A nanobody against the YlxR domain-containing protein of Meiothermus

This site poses a mixed chemical problem. Leucine, isoleucine and proline side chains lie among charged residues and exposed loop backbone, so a binder must cover nonpolar surface without stranding polar groups. The target is the YlxR domain-containing protein from Meiothermus, and the binder is a nanobody (VHH). Binding has not been measured: every structure and outcome here is a computed prediction.

Target sequence: MPGKHIPIRQCVACRTRRPKRELLRIVLGEAGPVIDPTGRRPGRGAYVCPDNPECWSEKKLRRFAGAKATELSQALRTLLEGLLPRPS

Starting binder: QVQLVESGGGLVQPGGSLRLSCAASGSISDFNAMGWYRQAPGKQRELVAHINMFGIIKYADSVKGRFTISRDNAKNTVYLQMNSLKPEDTAVYYCNERGIRVRNGGRIPIEIYDSWGQGTQVTVSS

The two are predicted to dock like this:
Amino acid sequence: MPGKHIPIRQCVACRTRRPKRELLRIVLGEAGPVIDPTGRRPGRGAYVCPDNPECWSEKKLRRFAGAKATELSQALRTLLEGLLPRPS
Amino acid sequence: QVQLVESGGGLVQPGGSLRLSCAASGSISDFNAMGWYRQAPGKQRELVAHINMFGIIKYADSVKGRFTISRDNAKNTVYLQMNSLKPEDTAVYYCNERGIRVRNGGRIPIEIYDSWGQGTQVTVSS
Repeated sequence: MPGKHIPIRQCVACRTRRPKRELLRIVLGEAGPVIDPTGRRPGRGAYVCPDNPECWSEKKLRRFAGAKATELSQALRTLLEGLLPRPS
Repeated sequence: QVQLVESGGGLVQPGGSLRLSCAASGSISDFNAMGWYRQAPGKQRELVAHINMFGIIKYADSVKGRFTISRDNAKNTVYLQMNSLKPEDTAVYYCNERGIRVRNGGRIPIEIYDSWGQGTQVTVSS
């Protein structure tokens, strides 16, 4: 079926292969990593599991982000934990 | 500014079903989650079900297996299918939309906004 392929990508942290739509896209920009939830930012993308906090750790992100891994880890944690429900 | 319009509440007998809907409109962030909370008289508001933009779902233990949250991104609408209803499910059900505003390419600062619906009454009684 032409044009009906489900793209698969590998999480840069845990290396699990998942459909692209289930992963959060990250682009390394000039000032460091940028979280790209819509997938529209230009540039080479990498992907991370949005449902596994182990994948947001500085240590697991170091291969991808190098010196910027701390910054990326903090941004992912702030964003993805901010989307969790909170008691009112 | 996000506006939430809830519907689908009502009176139902134990064992019955209801489907709640919540349509969001306005300035909806690319980084968002939606969910349902409930509050019975004399009790604190509690989470019922929550779904984020990635489809990641969380349920309260008391509703697992009976309630199903789903999301139609094209309509910015979240649904709560409530099956096997019990008198303990009687409450006002509130829709919530949580948005996260990001600056400088999603790096700093992050502002978290909550929007709430007016509530819809669900009553489970013989």

Numbering is sequential along each chain and follows no antibody scheme. All changes are in the binder, and each variant is built on and compared with the running best, initially the starting binder.

(1) N52Q/R98K/G106S is predicted to be strongly affinity-reducing. In CDR3, R98 hydrogen-bonds to the backbone of target L84; K98 lies along target L83 to P85 without that bond, still near the like charge of target R86. Q52 in CDR2 remains peripheral, and S106 in CDR3 gains a backbone hydrogen bond to target R41. Binder K58 and I110 also lose contacts, so the damage may extend beyond the missing arginine.

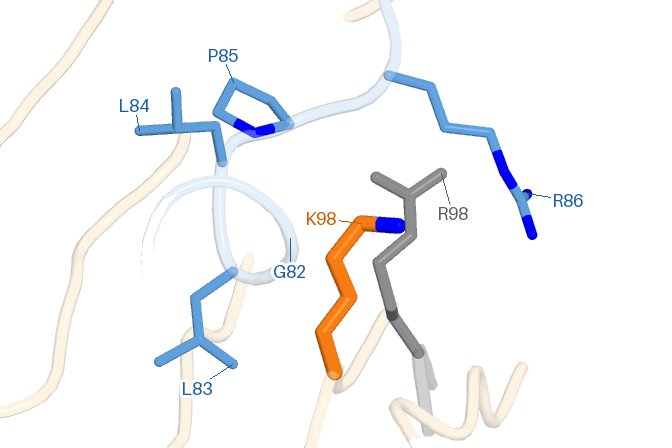
R98K beside target G82 to R86, with the old side chain gray, the new one orange and target residues blue. Throughout, dashed lines are the polar contacts of just the one model drawn; the text follows the consensus of the predictions, so the two can differ.

(2) F31Y/N104Q is predicted to leave binding essentially unchanged. F31 in CDR1 rests against target I35, P37 and L79. Tyrosine keeps the aromatic ring and these contacts and adds target L24 and L83, while Q104 in CDR3 only grazes target R41. Binder R98 loses its backbone hydrogen bond, which may offset the wider coverage.

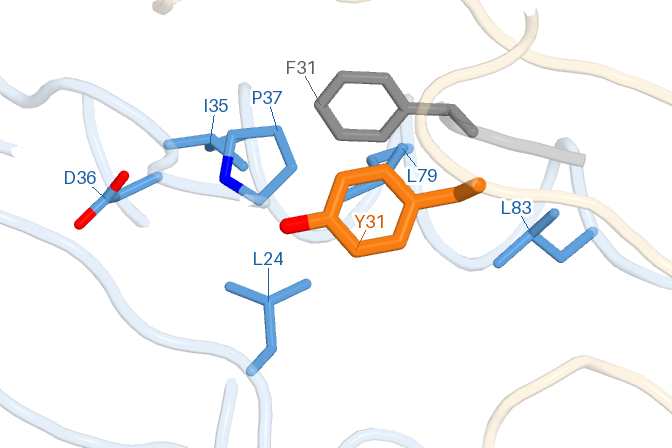
F31Y with target L24, I35, P37, L79 and L83.

(3) If D30Y/I100D/I110V is applied, binding is expected to go down. I100 in CDR3 covers target L79, G82 and L83, whereas D100 makes no lasting contact, plausibly because a carboxylate is costly to bury against leucines. Nearby V110 shifts from target T78 to L79, and Y30 in CDR1 keeps the aspartate's contacts. The salt bridge from binder R107 to target E71 also disappears.

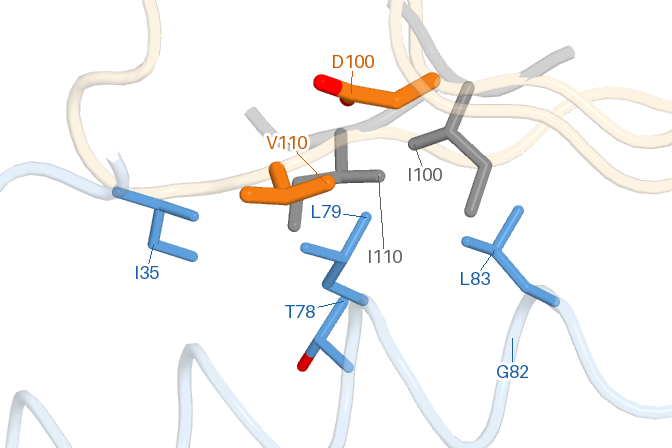
I110V and I100D with target T78, L79, G82 and L83.

(4) What F31Y/G99S produces is much weaker predicted binding. Y31 retains target P37 and L79 but loses I35, and position 99 in CDR3 stays off the target as either residue. Serine may restrict a loop conformation open to glycine, but the contacts do not explain a loss this large.

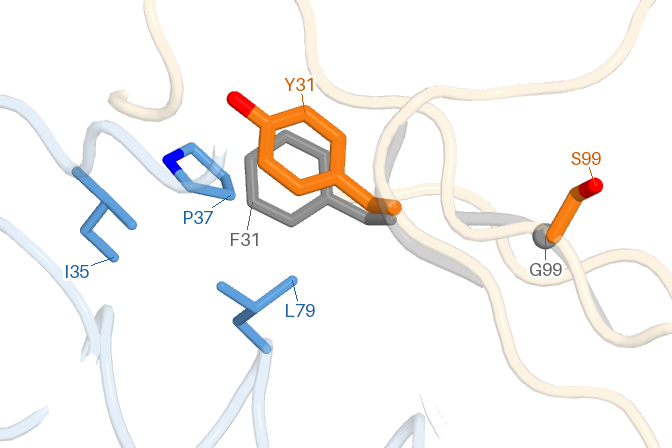
F31Y and G99S with target I35, P37 and L79.

(5) After A33Y/K58R, the modelled binder holds the target far more loosely than the running best does. A33 in CDR1 lies at the edge of target L83, and K58 in CDR2 touches target P85. The variant has no reliable placement, so its contacts cannot be read. A tyrosine ring may not fit where a methyl group sat, although neither change is isolated.

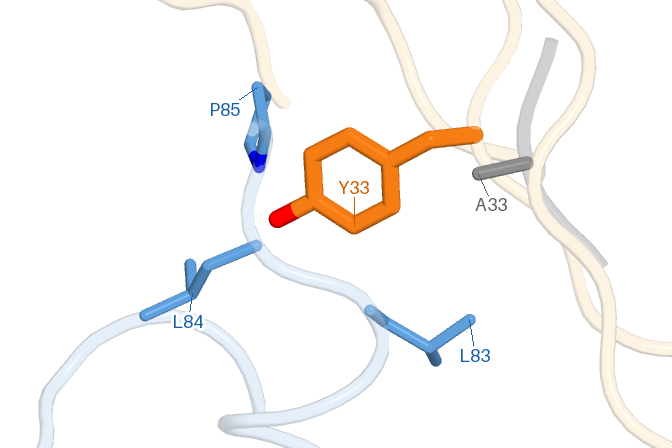
A33Y with target L83, L84 and P85.

(6) For N32R/G106D, the predicted outcome is a loss of affinity. Position 32 in CDR1 only brushes target L83 before and after, and position 106 stays clear of the target. Neither new charge finds a target partner, and the contacts offer no further explanation.

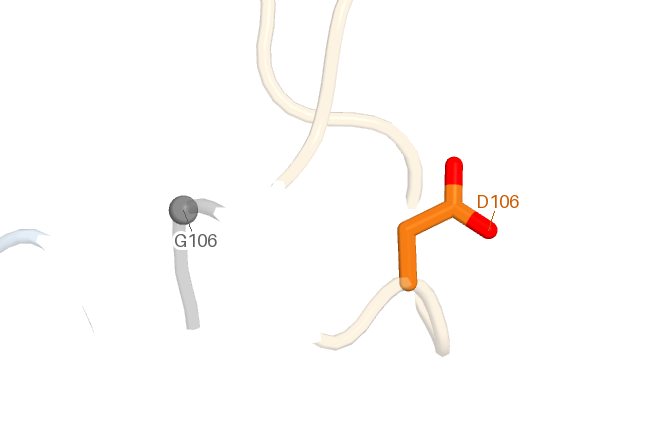
G106D, with the old binder laid onto the new pose and no target residue close enough to draw.

(7) F31V/R98E/I100T/G105F is modelled as strongly affinity-reducing, and the complex cannot be placed with confidence. The changes shrink the nonpolar side chains at 31 and 100, remove the hydrogen-bond donor at 98, and add a ring to a CDR3 glycine bordering target V34 and R41. Glutamate might seem suited to target R86, but any benefit is hidden among these disruptions.

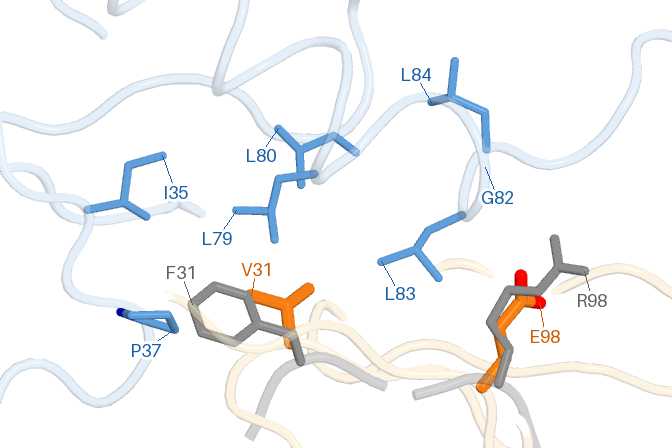
F31V and R98E with target I35, P37, L79, L83 and L84.

(8) In the calculations, F31L/I56L is predicted to weaken binding. L31 keeps target P37 and L79 but no longer reaches I35, while L56 in CDR2 touches target P50 and D51 as isoleucine does. Leucine probably covers the patch under position 31 less fully than a flat ring.

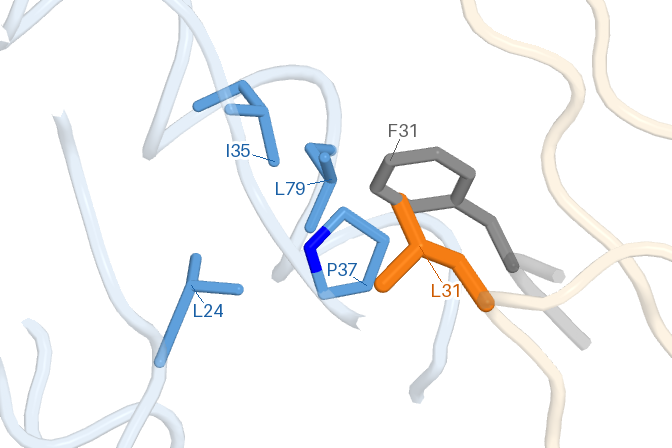
F31L with target L24, I35, P37 and L79.

(9) With R98K/G105Q, binding is expected to fall. K98 gives up the arginine's hydrogen bond and only skims target G82 to L84. Q105 gains a backbone hydrogen bond to target R41, but binder F31 loses target I35. As in variant 1, lysine keeps the charge yet appears unable to replace the broad guanidinium group.

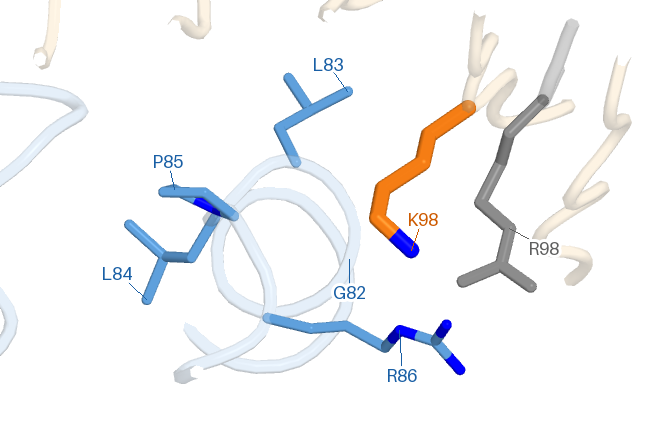
R98K with target G82 to R86.

(10) N32S/K58H produces tighter predicted binding, and both changes are carried forward. S32 remains marginal to target L83, and H58 keeps the contact with target P85, where a largely neutral ring may suit proline better than lysine does. Binder F54 gains target L83 and binder R98 gains target G82, although binder H50 and R98 lose hydrogen bonds to the target's L83 and L84 backbone. The benefit may come from a subtle resettling of the interface.

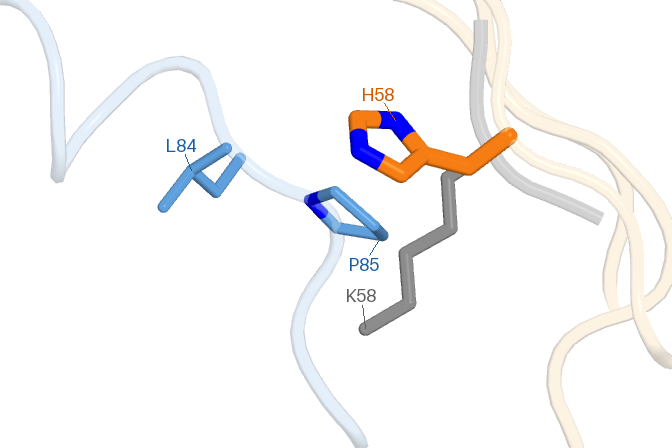
K58H with target L84 and P85.

(11) After F31Y/N104Q, the binder is predicted to hold on more loosely than the running best does. F31 now already reaches target L24, I35, P37, L79 and L83, so tyrosine adds no coverage, and position 104 stays away from the target. This pair is neutral in variant 2, and the unchanged contacts do not explain the loss here.

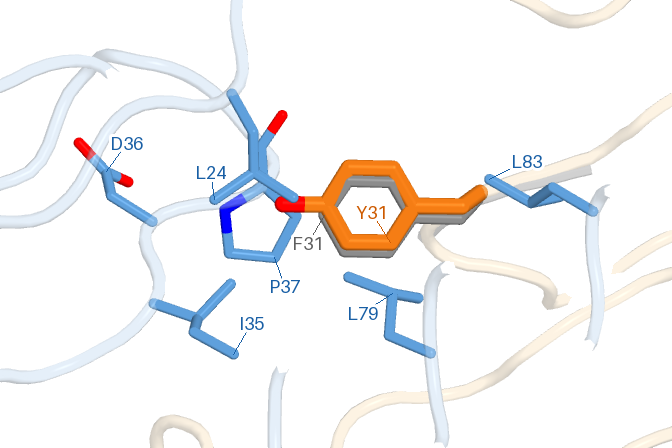
F31Y with target L24, I35, P37, L79 and L83.

(12) For F31N/G105D, the prediction is a large loss of affinity, with no dependable binding geometry. Asparagine puts a small polar amide in place of the ring covering the target's nonpolar patch. Aspartate replaces a glycine whose backbone bonds to target R41 in the running best. Either change could contribute.

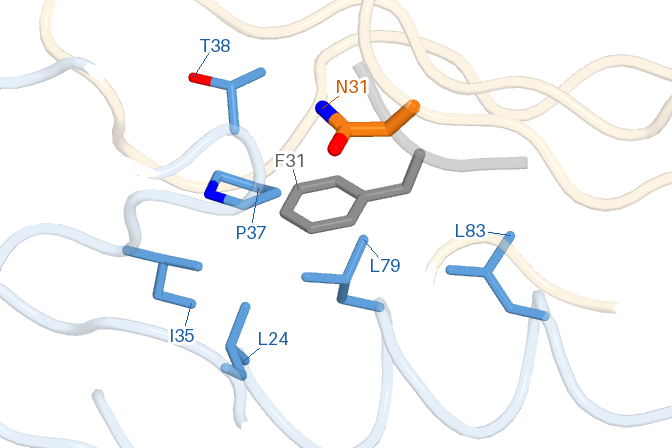
F31N with target L24, I35, P37, L79 and L83.

(13) S29A/F31Y is predicted to be affinity-neutral. Position 29 in CDR1 stays outside the interface, and Y31 reproduces the contacts of F31, suggesting that the ring matters more than the hydroxyl. Binder F54 gains target E22, while binder R98 loses the bond it makes to the target's G82 backbone in the running best.

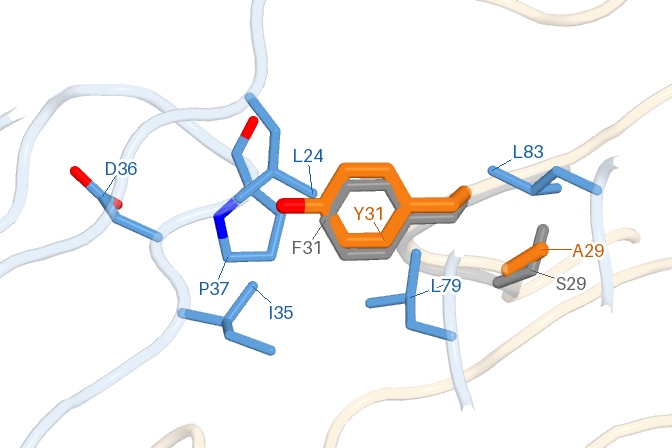
F31Y and S29A with target L24, I35, P37, L79 and L83.

(14) I100V/N104Q/P109R is predicted to strengthen binding greatly, and all three CDR3 changes are carried forward. V100 lets go of target G82 but keeps L79 and L83. Q104, unlike the asparagine, lies against target V34 and I35 and hydrogen-bonds to the I35 backbone. Position 109 stays off the target, while binder I108 gains a backbone bond to target E71 and binder D114 meets target R86. Because Q104 makes no such contacts in variants 2 and 11, the shorter valine or the removal of proline may let the loop reseat.

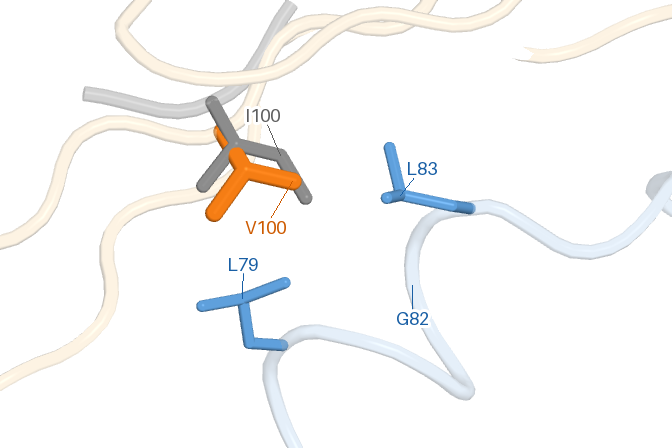
I100V with target L79, G82 and L83.

(15) If D30S/F31D/G106Y is applied, predicted binding goes down. D31 touches only target P37 and T38, giving up L24, I35, L79 and L83, as expected of a short charged side chain beside a nonpolar patch. S30 slips off target P37, and Y106 is as peripheral to target E71 as glycine is. Binder Y37 and D114 also lose close contact with target R86.

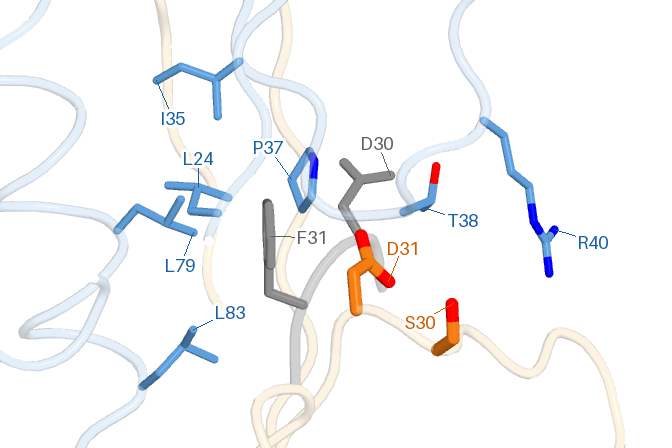
F31D and D30S with target L24, I35, P37, T38, L79 and L83.

(16) What A33P/H58K/G106P produces is weaker modelled binding. P33 keeps the alanine's contact with target L83, and P106 stays marginal, but K58 only grazes target P85. Binder F31 loses target I35, and binder I56 loses target P50. This agrees with a preference for histidine at 58, although the new prolines may also strain their loops.

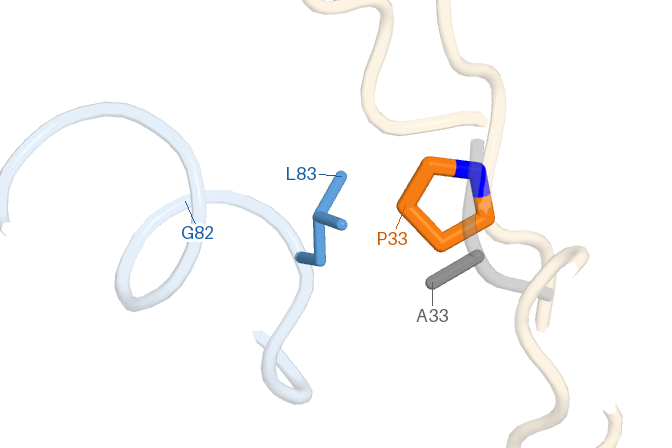
A33P with target G82 and L83.

(17) After S32N/R98L/I108R/D114G, the binder is predicted to hold on far more loosely than the running best does, and in a different pose. N32 stays marginal. L98 meets target L79 but cannot supply the arginine's bond to the target's G82 backbone. R108 loses target E71 and A75, and G114 forfeits the salt bridge to target R86. Removing these CDR3 anchors together probably explains the shift.

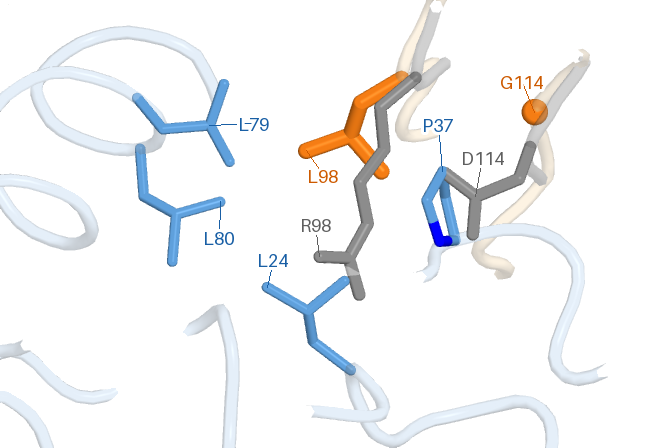
R98L and D114G with target L24, P37, L79 and L80, the old binder laid onto the new pose.

(18) For F31Y/M53D/I56G/G99S, the predicted outcome is a gain of affinity, and all four changes are kept. Y31 preserves the ring's contacts, and S99 stays off the target. In CDR2, D53 replaces an unengaged methionine and just reaches the oppositely charged target R21, while G56 gives up target P50 and D51. Binder framework residue L47 gains contact and a backbone-to-backbone hydrogen bond with target P87, and framework Y37 now meets target S88. Since F31Y/G99S fares much worse in variant 4, its effect evidently depends on the surrounding sequence; the new framework contacts may underlie the gain.

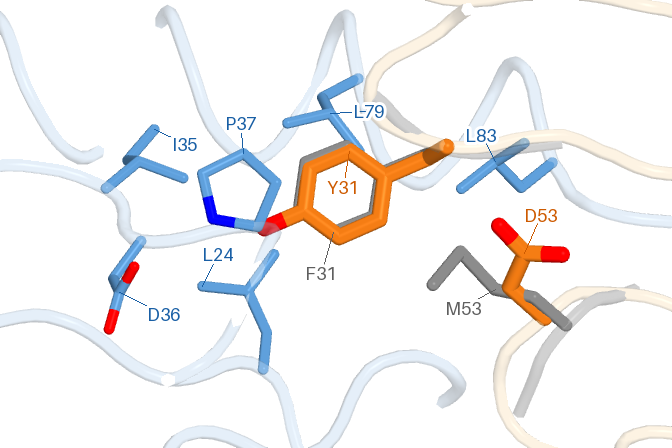
F31Y and M53D with target L24, I35, P37, L79 and L83.

Variant 18 is the best design overall, with a confidently modelled interface and much stronger predicted binding than the starting binder.

Final binder: QVQLVESGGGLVQPGGSLRLSCAASGSISDYSAMGWYRQAPGKQRELVAHINDFGGIHYADSVKGRFTISRDNAKNTVYLQMNSLKPEDTAVYYCNERSVRVRQGGRIRIEIYDSWGQGTQVTVSS

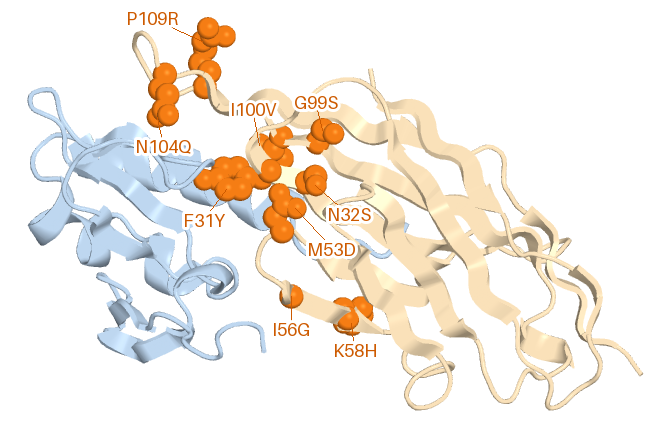
The final complex, with the target pale blue, the binder pale orange and side chains that differ from the start as orange spheres.

The predictions favor aromatic and aliphatic cover for the target's nonpolar surface, though no change is tested alone. Binder position 31 is best served by phenylalanine or tyrosine, spanning target L24, I35, P37, L79 and L83. Binder F54, never varied, covers the adjoining surface around target L24, P50 and L80. A branched nonpolar residue at 100 suits target L79 and L83, with a small residue at 33 beside L83 and binder I108 and I110 along the helix around target A75.

Polar groups are favored where they meet target backbone or a complementary charge: binder R98 at the target's G82 backbone, Q104 at its I35 backbone when CDR3 brings it within reach, and D114 at its R86 side chain. The target's tail, P85 to S88, lies against binder H50, H58 and framework Y37 and L47.

The predictions disfavor smaller or charged residues at 31, polar residues at 100 and any tested replacement of R98, even lysine. Every variant that replaces binder A33, G105 or G106 also fares worse, though accompanying changes may be responsible.